# Reshaping a minibinder for a surface-adhesin protein E-like domain

The binder covered a face of the target built mostly from β-strands, with adjoining loops and a short helical stretch at its rim. The target was a surface-adhesin protein E-like domain-containing protein from Burkholderiaceae, and the binder was a helical minibinder of 68 residues. All structures and shifts in binding described here came from computational modelling, not from measurement.

Target sequence: MAATRQRRGLFLATILFITAIDAIAQPAWVRVAASPDVQVFVDAGSLKKDAHGLISVWTKTLYSSPQTDVEVHYTADMTLFVLDCKNARYGIAGGKFLDASGKVLSQFGGSVGKLEPILGSSKIDAVSRAVCGAESDNR

Starting binder: MRRVEITEAFDDLGSALSRRARELERRGASSEEIERELEAIAREEARRTKEPELRLFLRIFWRMASIP

The predicted pose of the binder on its target:
């Protein structure tokens, strides 16, 4: 059976329940990259399209060991990415560094100026494949 | 540093890190080598600046631009 069958049947009859979960303001973390050191997740519920067609989305990185390289002891960060799906470019609009309890220890924000190319097979490429595919995806 | 100047610094550093990552990829560098090299550049630039937002930006940018 093809993978599309599992989504097709559930989407039409049962997925009203699953779609309602996705439509409510709950985080929908999807793991898009993993290595021994890190796991990267996308919050599918945070996805927004701006007036210029750029897509913003929150991601989360969980580290396998505590990190201290910004003078705080953090185990996760969250990043607000801006993606240009058509041109395969991205920028960073903000970030937060979190401890094990989920407390924000440090953060930054701002407007994104210049977008940069997404390098193939990079962690941001995994994010863009998940986000840009889902934006146009009925597959 | 004014907000506009911070954004321009983000753009300049993002472009530099992206160019270096592409160069290393073309040379066949491993993902670990690319990550170490981008981290080294980001640490050097973080040492040069007192702007805490730029330091946090550099930390995230080099990690996400690297190949897993």
């Amino acid at each position: 059976m093809a993978a599309t069958r599992q989504r097709r049947g559930l989407f039409l009859a049962t997925i009203l329940f699953i779609t309602a979960i996705d439509a409510i303001a709950q985080p929908a973390w999807v793991r898009v990259a993993a290595s021994p050191d890190v796991q990267v997740f996308v919050d599918a519920g945070s996805l927004k399209k701006d007036a210029h067609g750029l897509i913003s989305v929150w991601t989360k990185t969980l580290y396998s060991s505590p990190q201290t390289d910004v003078e705080v002891h953090y185990t996760a960060d969250m990043t607000l990415f801006v993606l240009d799906c058509k041109n395969a470019r991205y920028g960073i609009a903000g970030g937060k560094f979190l401890d094990a309890s989920g407390k924000v220890l440090s953060q930054f924000g701002g407007s994104v100026g210049k977008l940069e190319p997404i390098l193939g097979s990079s962690k941001i490429d995994a994010v863009s494949r998940a986000v840009c595919g889902a934006e146009s995806d009925n597959r | 540093m004014r907000r506009v100047e911070i954004t321009e610094a983000f753009d300049d550093l993002g472009s530099a890190l992206s160019r270096r990552a592409r160069e290393l990829e073309r040379r066949g560098a491993s993902s670990e080598e690319i990550e170490r090299e981008l981290e080294a550049i980001a640490r050097e630039e973080a040492r040069r600046t007192k702007e805490p937002e730029l330091r946090l930006f550099l930390r995230i940018f080099w990690r996400m631009a690297s190949i897993p």

Each mutant was made from, and compared with, the template, meaning the most favorable design up to that point. Residues of the target are labelled as such, and all others belong to the binder.

## The binder's terminal loops

The first change was S66→K. In the C-terminal loop, S66 hydrogen-bonded to target K123 through both its backbone and its side chain. With S66→K in place, predicted binding was weaker than for the template, which was kept. The mutant could not be placed reliably on the target, so its contacts remained unknown. Trading a hydroxyl for a positive charge beside a lysine may have been unfavorable.

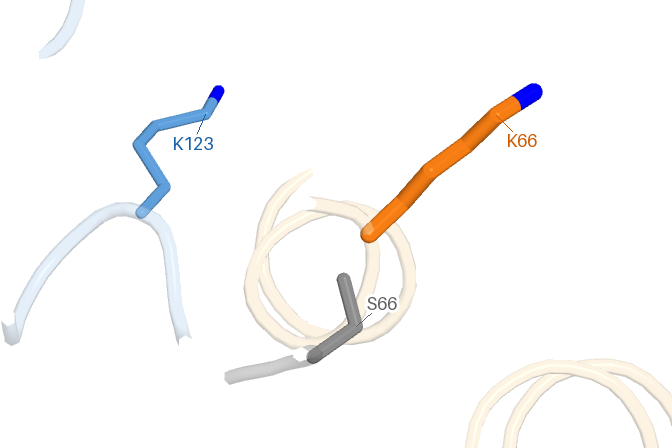
S66→K beside target K123, with the old side chain in gray, the new one in orange and the target in blue. Here and below, any dashes link polar atoms that lie close in one sampled model; the text goes by what most predictions agree on, which may be fewer bonds.

R3→T/I67→S altered both ends of the chain. R3 had hydrogen-bonded to the backbone of target G109, and I67 had rested against target S121. In terms of predicted binding, the pair made the binder superior to the template, and this mutant took its place. T3 hydrogen-bonded to target Q107 and lay against target F108, while the backbone of S67 bonded to target K123. V4 gained a backbone bond to target Q107, and M1 settled against target V104 and Q107, although D11 lost its hold on target K114. The N-terminus appeared to line up along the target strand, but the gain could not be assigned to either change alone.

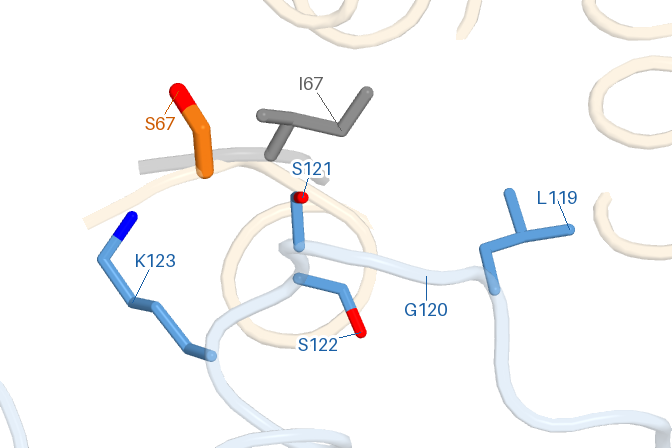
I67→S with target residues L119 through K123.

Next came V4→Q, at a residue whose backbone paired with target Q107 and G109. Modelled binding got worse, and the change was dropped. Q4 made no lasting contact, and the neighbors let go as well: M1 left target V104 and Q107, and T3 lost its hydrogen bond. Valine's branched side chain favors an extended backbone, which probably helped hold this segment against the strand.

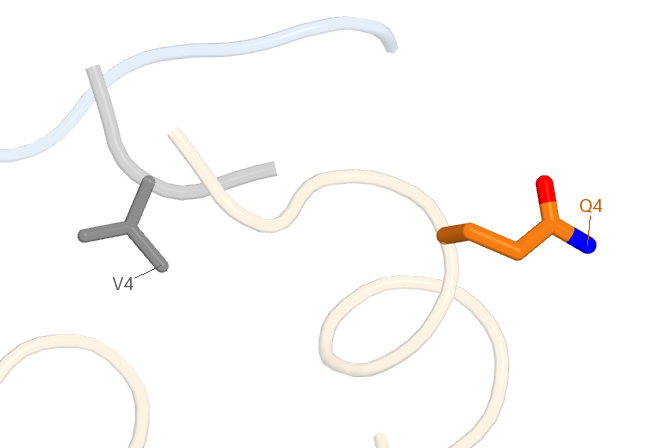
V4→Q with the old binder superimposed on the new pose, and no target residue near enough to draw.

T3→M replaced the threonine that bonded to target Q107 and touched target F108. The resulting complex was predicted to bind less tightly than the template, so threonine stayed. M3 only grazed target G110, and both the M1 contacts and the bond from V4 to target Q107 disappeared. Methionine lacks threonine's hydroxyl and its strand-favoring branch, and either loss could have loosened the segment.

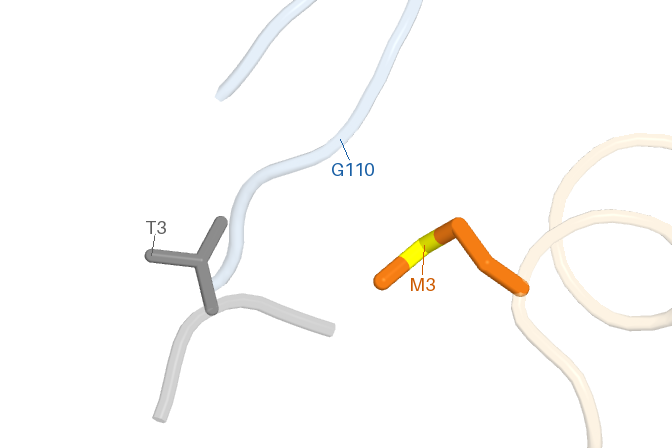
T3→M near target G110, with the old binder superimposed on the new pose.

In E5→G/S67→V, the glutamate had only brushed target G109, while the serine's backbone bonded to target K123. With both changes in place, computed binding was far weaker than for the template, and neither was retained. G5 held no persistent contact, and V67 merely skimmed target S121, S122 and K123. M1 and T3 again lost interactions with the strand. A flexible glycine may have unsettled the N-terminus, but its effect could not be separated from the lost bond at position 67.

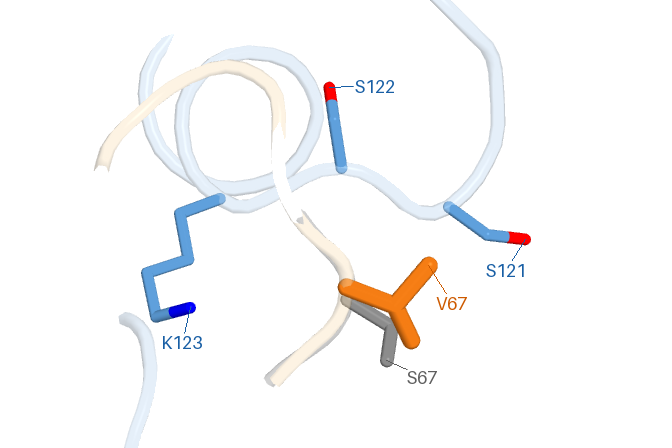
S67→V with target S121, S122 and K123.

E5→D shortened the same lightly touching glutamate while keeping its charge. This was predicted to make the binder far inferior to the template, which remained unchanged. D5 made only glancing contact with target G109 and G110, but T3 lost its close fit against target Q107, and V4 lost its backbone bond to that residue. Aspartate and glycine both suit strands poorly, so position 5 may have mattered more for backbone shape than for its own contacts.

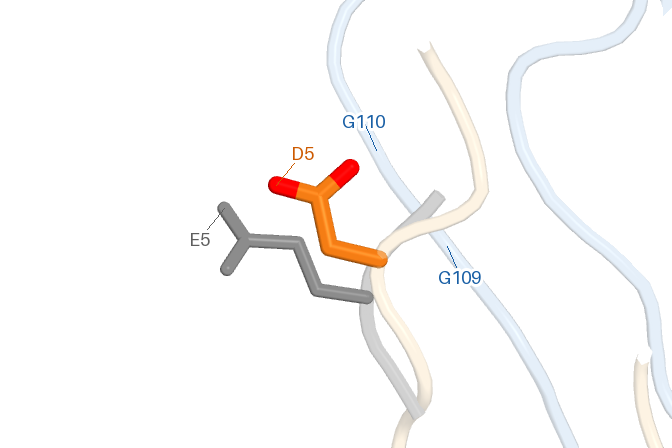
E5→D next to target G109 and G110.

## Helix 3 against the strand face

E53→K reversed the charge of a residue that hydrogen-bonded to target S106. Predicted binding got much worse, and the change was discarded. K53 bonded instead to the backbone of target Q107 and lay against target F108, while M1 and T3 lost interactions with target Q107. The lysine may have competed with the binder's own N-terminus for this stretch of strand.

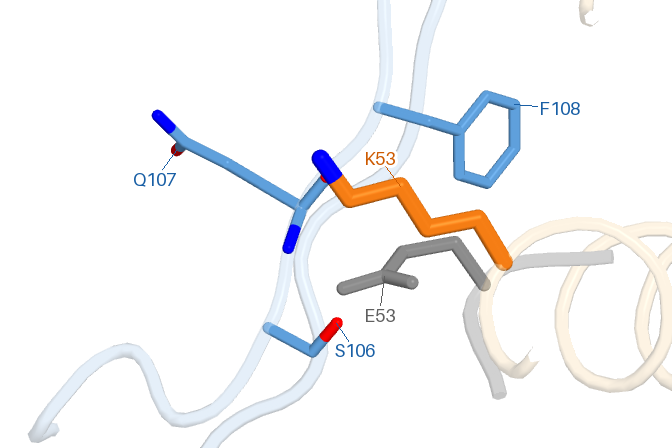
E53→K with target S106, Q107 and F108.

L56→K changed a leucine that sat against target V72, Y74 and F97. This complex was expected to bind less tightly than the template, and leucine was kept. K56 touched target V70, F97 and F108 and hydrogen-bonded to target S106 and the backbone of target Q107. However, it no longer reached target V72 or Y74, and M1 and T3 lost contacts with the strand. The new polar bonds apparently did not make up for putting a charge on a largely nonpolar patch.

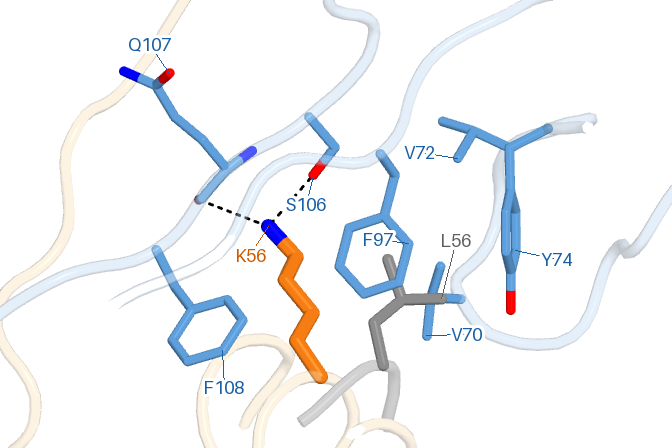
L56→K among target V70, V72, Y74, F97, S106, Q107 and F108.

One helical turn along, I60→Y replaced a residue in contact with target T79, I92, F97 and F108. With I60→Y in place, predicted binding was stronger, and the mutant became the template. Y60 stayed against target F97 and F108, reached target D77 and hydrogen-bonded to target T79. Elsewhere, V4 met target F108, I6 met target I92, and T7 bonded to the backbone of target S111. Tyrosine probably suited this mixed site by offering a ring to the aromatic residues and a hydroxyl to the polar ones.

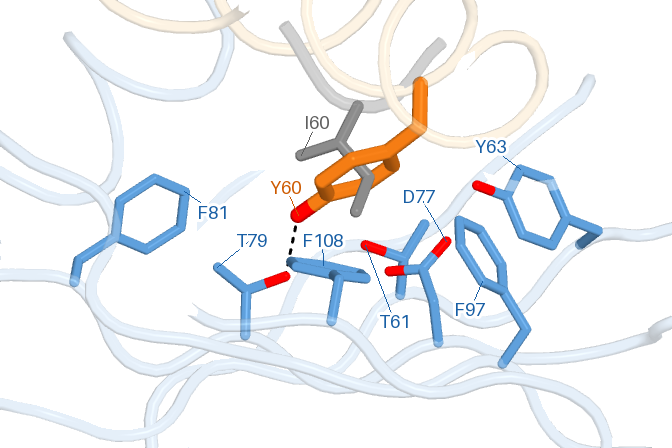
I60→Y surrounded by target residues including D77, T79, F97 and F108.

## Helix 1 and the neighboring nonpolar contacts

G14→F added a large side chain in helix 1, where glycine had scarcely met target E116. In terms of modelled binding, this made the binder far inferior to the template, and it was not carried forward. F14 reached target Y90, G91, I92 and E116, but F10 lost target Y90, I6 lost target I92, and T7 lost its bond to target S111. The new ring seemed to crowd out residues that already served this surface.

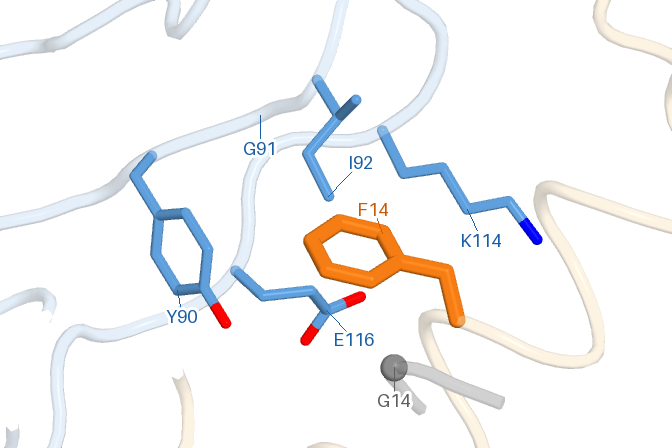
G14→F with target Y90, G91, I92, K114 and E116.

M64→F altered a helix 3 residue that nestled against target F81, K123 and I124 and formed backbone bonds with target K123 and I124. Predicted binding got much worse, so methionine was retained. F64 still touched target F81 and K123, but it lost the side-chain contact with target I124 and the backbone bond to target K123. A rigid ring may have fitted poorly where a flexible chain could adapt.

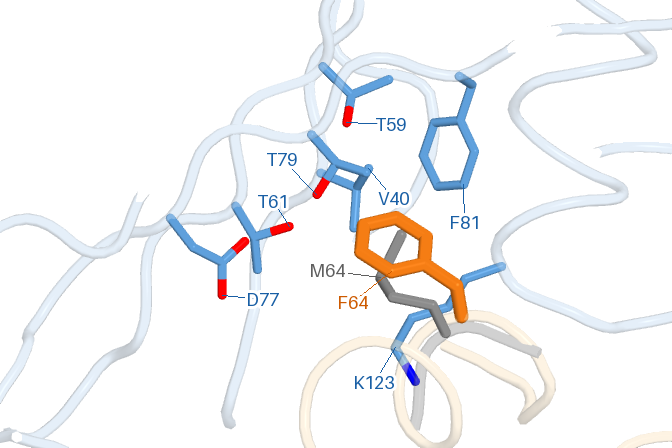
M64→F among target residues including V40, T79, F81 and K123.

I6→M changed the residue just before helix 1, which lay against target I92, F108 and G109 and paired with the backbone of target G109. The complex was computed to bind far less tightly than the template, and the change was set aside. M6 kept all these interactions and added target A93, so its own contacts did not explain the drop. Nearby, T7 lost its bond to target S111, and F10 left target Y90 and G91, suggesting that the longer side chain shifted the start of the helix.

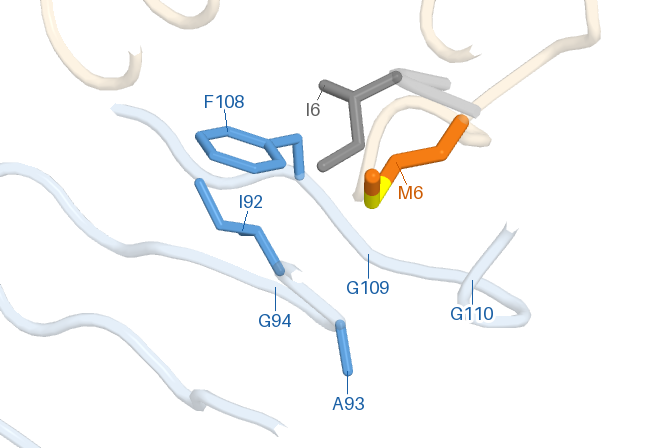
I6→M with target I92, A93, G94, F108, G109 and G110.

D11→H replaced an aspartate whose negative charge lay close to that of target E116. With D11→H in place, expected binding was stronger, and this mutant became the template. H11 hydrogen-bonded to target E116 and rested against target K114. L17 also reached target L119, although S67 and P68 gave up some backbone bonding to target K123. Turning a repulsion into a hydrogen bond was the likely source of the gain.

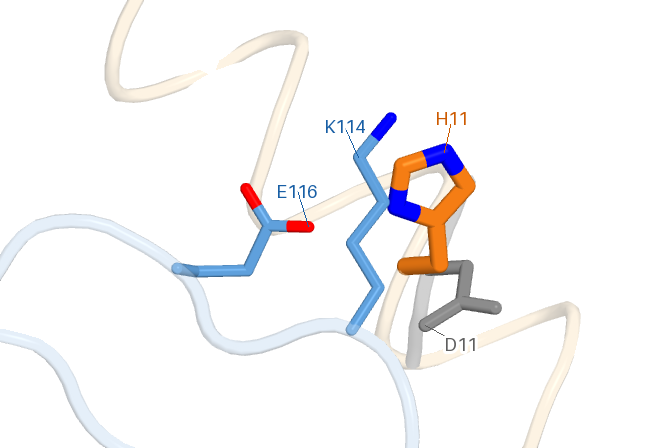
D11→H with target K114 and E116.

## The rim of the interface

S66→Y returned to the serine that bonded to target K123 through its backbone and side chain. Tyrosine was predicted to make the binder far inferior to the template, so serine stayed. Y66 lay against target L119 and made none of those bonds. R63 also lost its backbone bond to target K123, and H11 lost its bond to target E116. Together with the lysine mutant, this suggested that position 66 needed a small residue able to bond at close range.

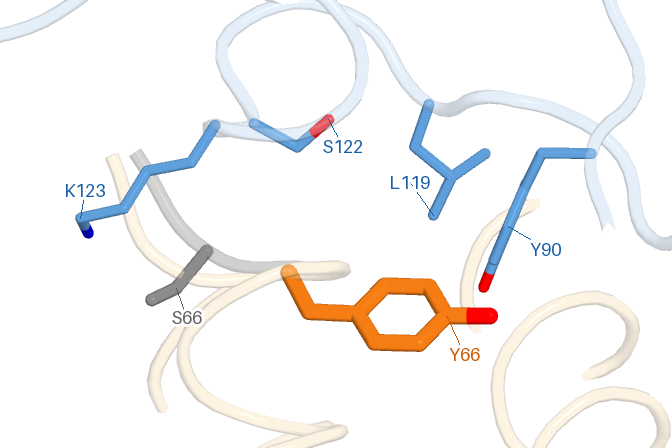
S66→Y with target Y90, L119, S122 and K123.

R2→L/R63→Y changed two arginines. R2 had only brushed target Q107, whereas R63 lay against and hydrogen-bonded to target Y63, with its backbone bonded to target K123. Modelled binding got worse, and both changes were dropped. L2 found no stable contact. The binder's new Y63 touched target V38, Y63 and K123 and kept the backbone bond, but not the side-chain one. M1 also left target V104, L105 and S106. Either end of the binder could have been responsible.

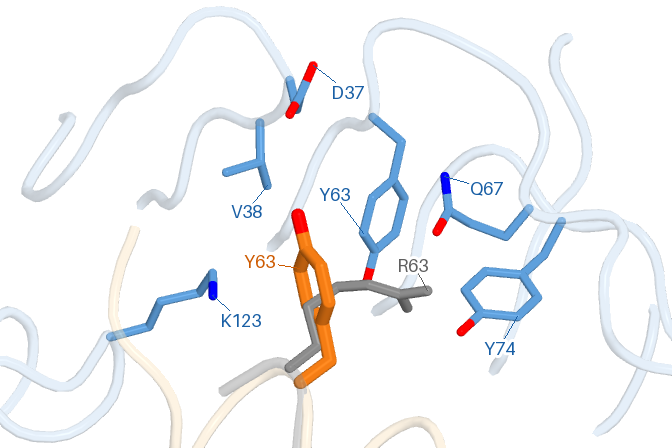
R63→Y among target D37, V38, Y63, Q67, Y74 and K123.

I6→M/G14→F combined two earlier changes. In the template, I6 touched target I92, F108 and G109, and G14 grazed target E116. The complex was predicted to bind far less tightly than the template, which was kept. M6 again added target A93, and F14 again covered target Y90, G91, I92 and E116. T7 lost its bond to target S111, and F10 exchanged target Y90 and G91 for target F108. As with each change alone, extra bulk appeared to displace helix 1.

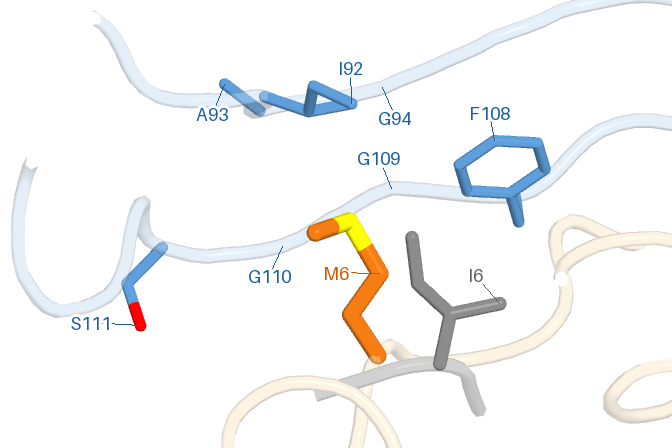
I6→M with target I92, A93, G94 and F108 through S111, with the old binder superimposed on the new pose.

## What the target wants from a binder

The best design overall carried R3→T/D11→H/I60→Y/I67→S. Its predicted binding was far stronger than that of the starting binder, and its interface was modelled with confidence.

Final binder: MRTVEITEAFHDLGSALSRRARELERRGASSEEIERELEAIAREEARRTKEPELRLFLRYFWRMASSP

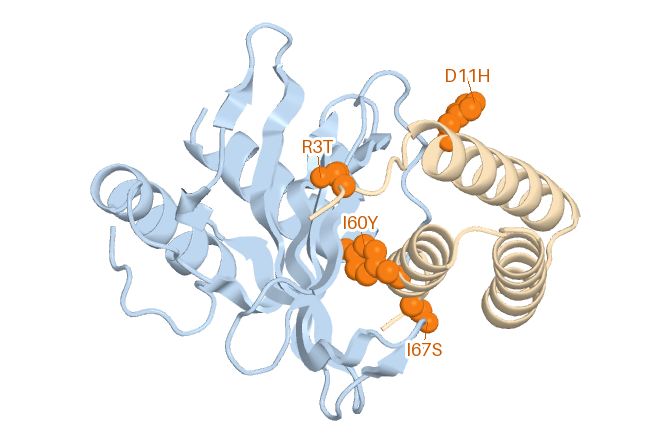
The final complex, with the target in pale blue, the binder in pale orange and the side chains that differ from the start as orange spheres.

The predictions favored an extended N-terminus paired with target Q107 through G109. Branched T3, V4 and I6 suited this segment, and glutamate did better than aspartate at position 5. In helix 1, they favored F10 against target Y90, G91 and I92, with glycine leaving room at position 14. Position 11 did better with a hydrogen-bond donor than with an acid facing target E116.

Helix 3 carried the nonpolar center. The models favored leucine at position 56 against target V72, Y74 and F97, tyrosine at position 60 to bridge the target's aromatic residues and target T79, and flexible methionine at position 64 against target F81 and I124. F57 and F61 added nonpolar contacts and R59 formed a salt bridge with target D69, though none of these was varied. In the tail, the small, polar S66 was favored for bonding to target K123. The preferences for S67 and R63 rested only on paired changes.

The predictions argued against lysine at positions 53, 56 and 66, large rings at positions 14, 64 and 66, and changes that peeled the N-terminus from its strand. New contacts were generally a poor bargain in these models when they displaced those of neighboring residues.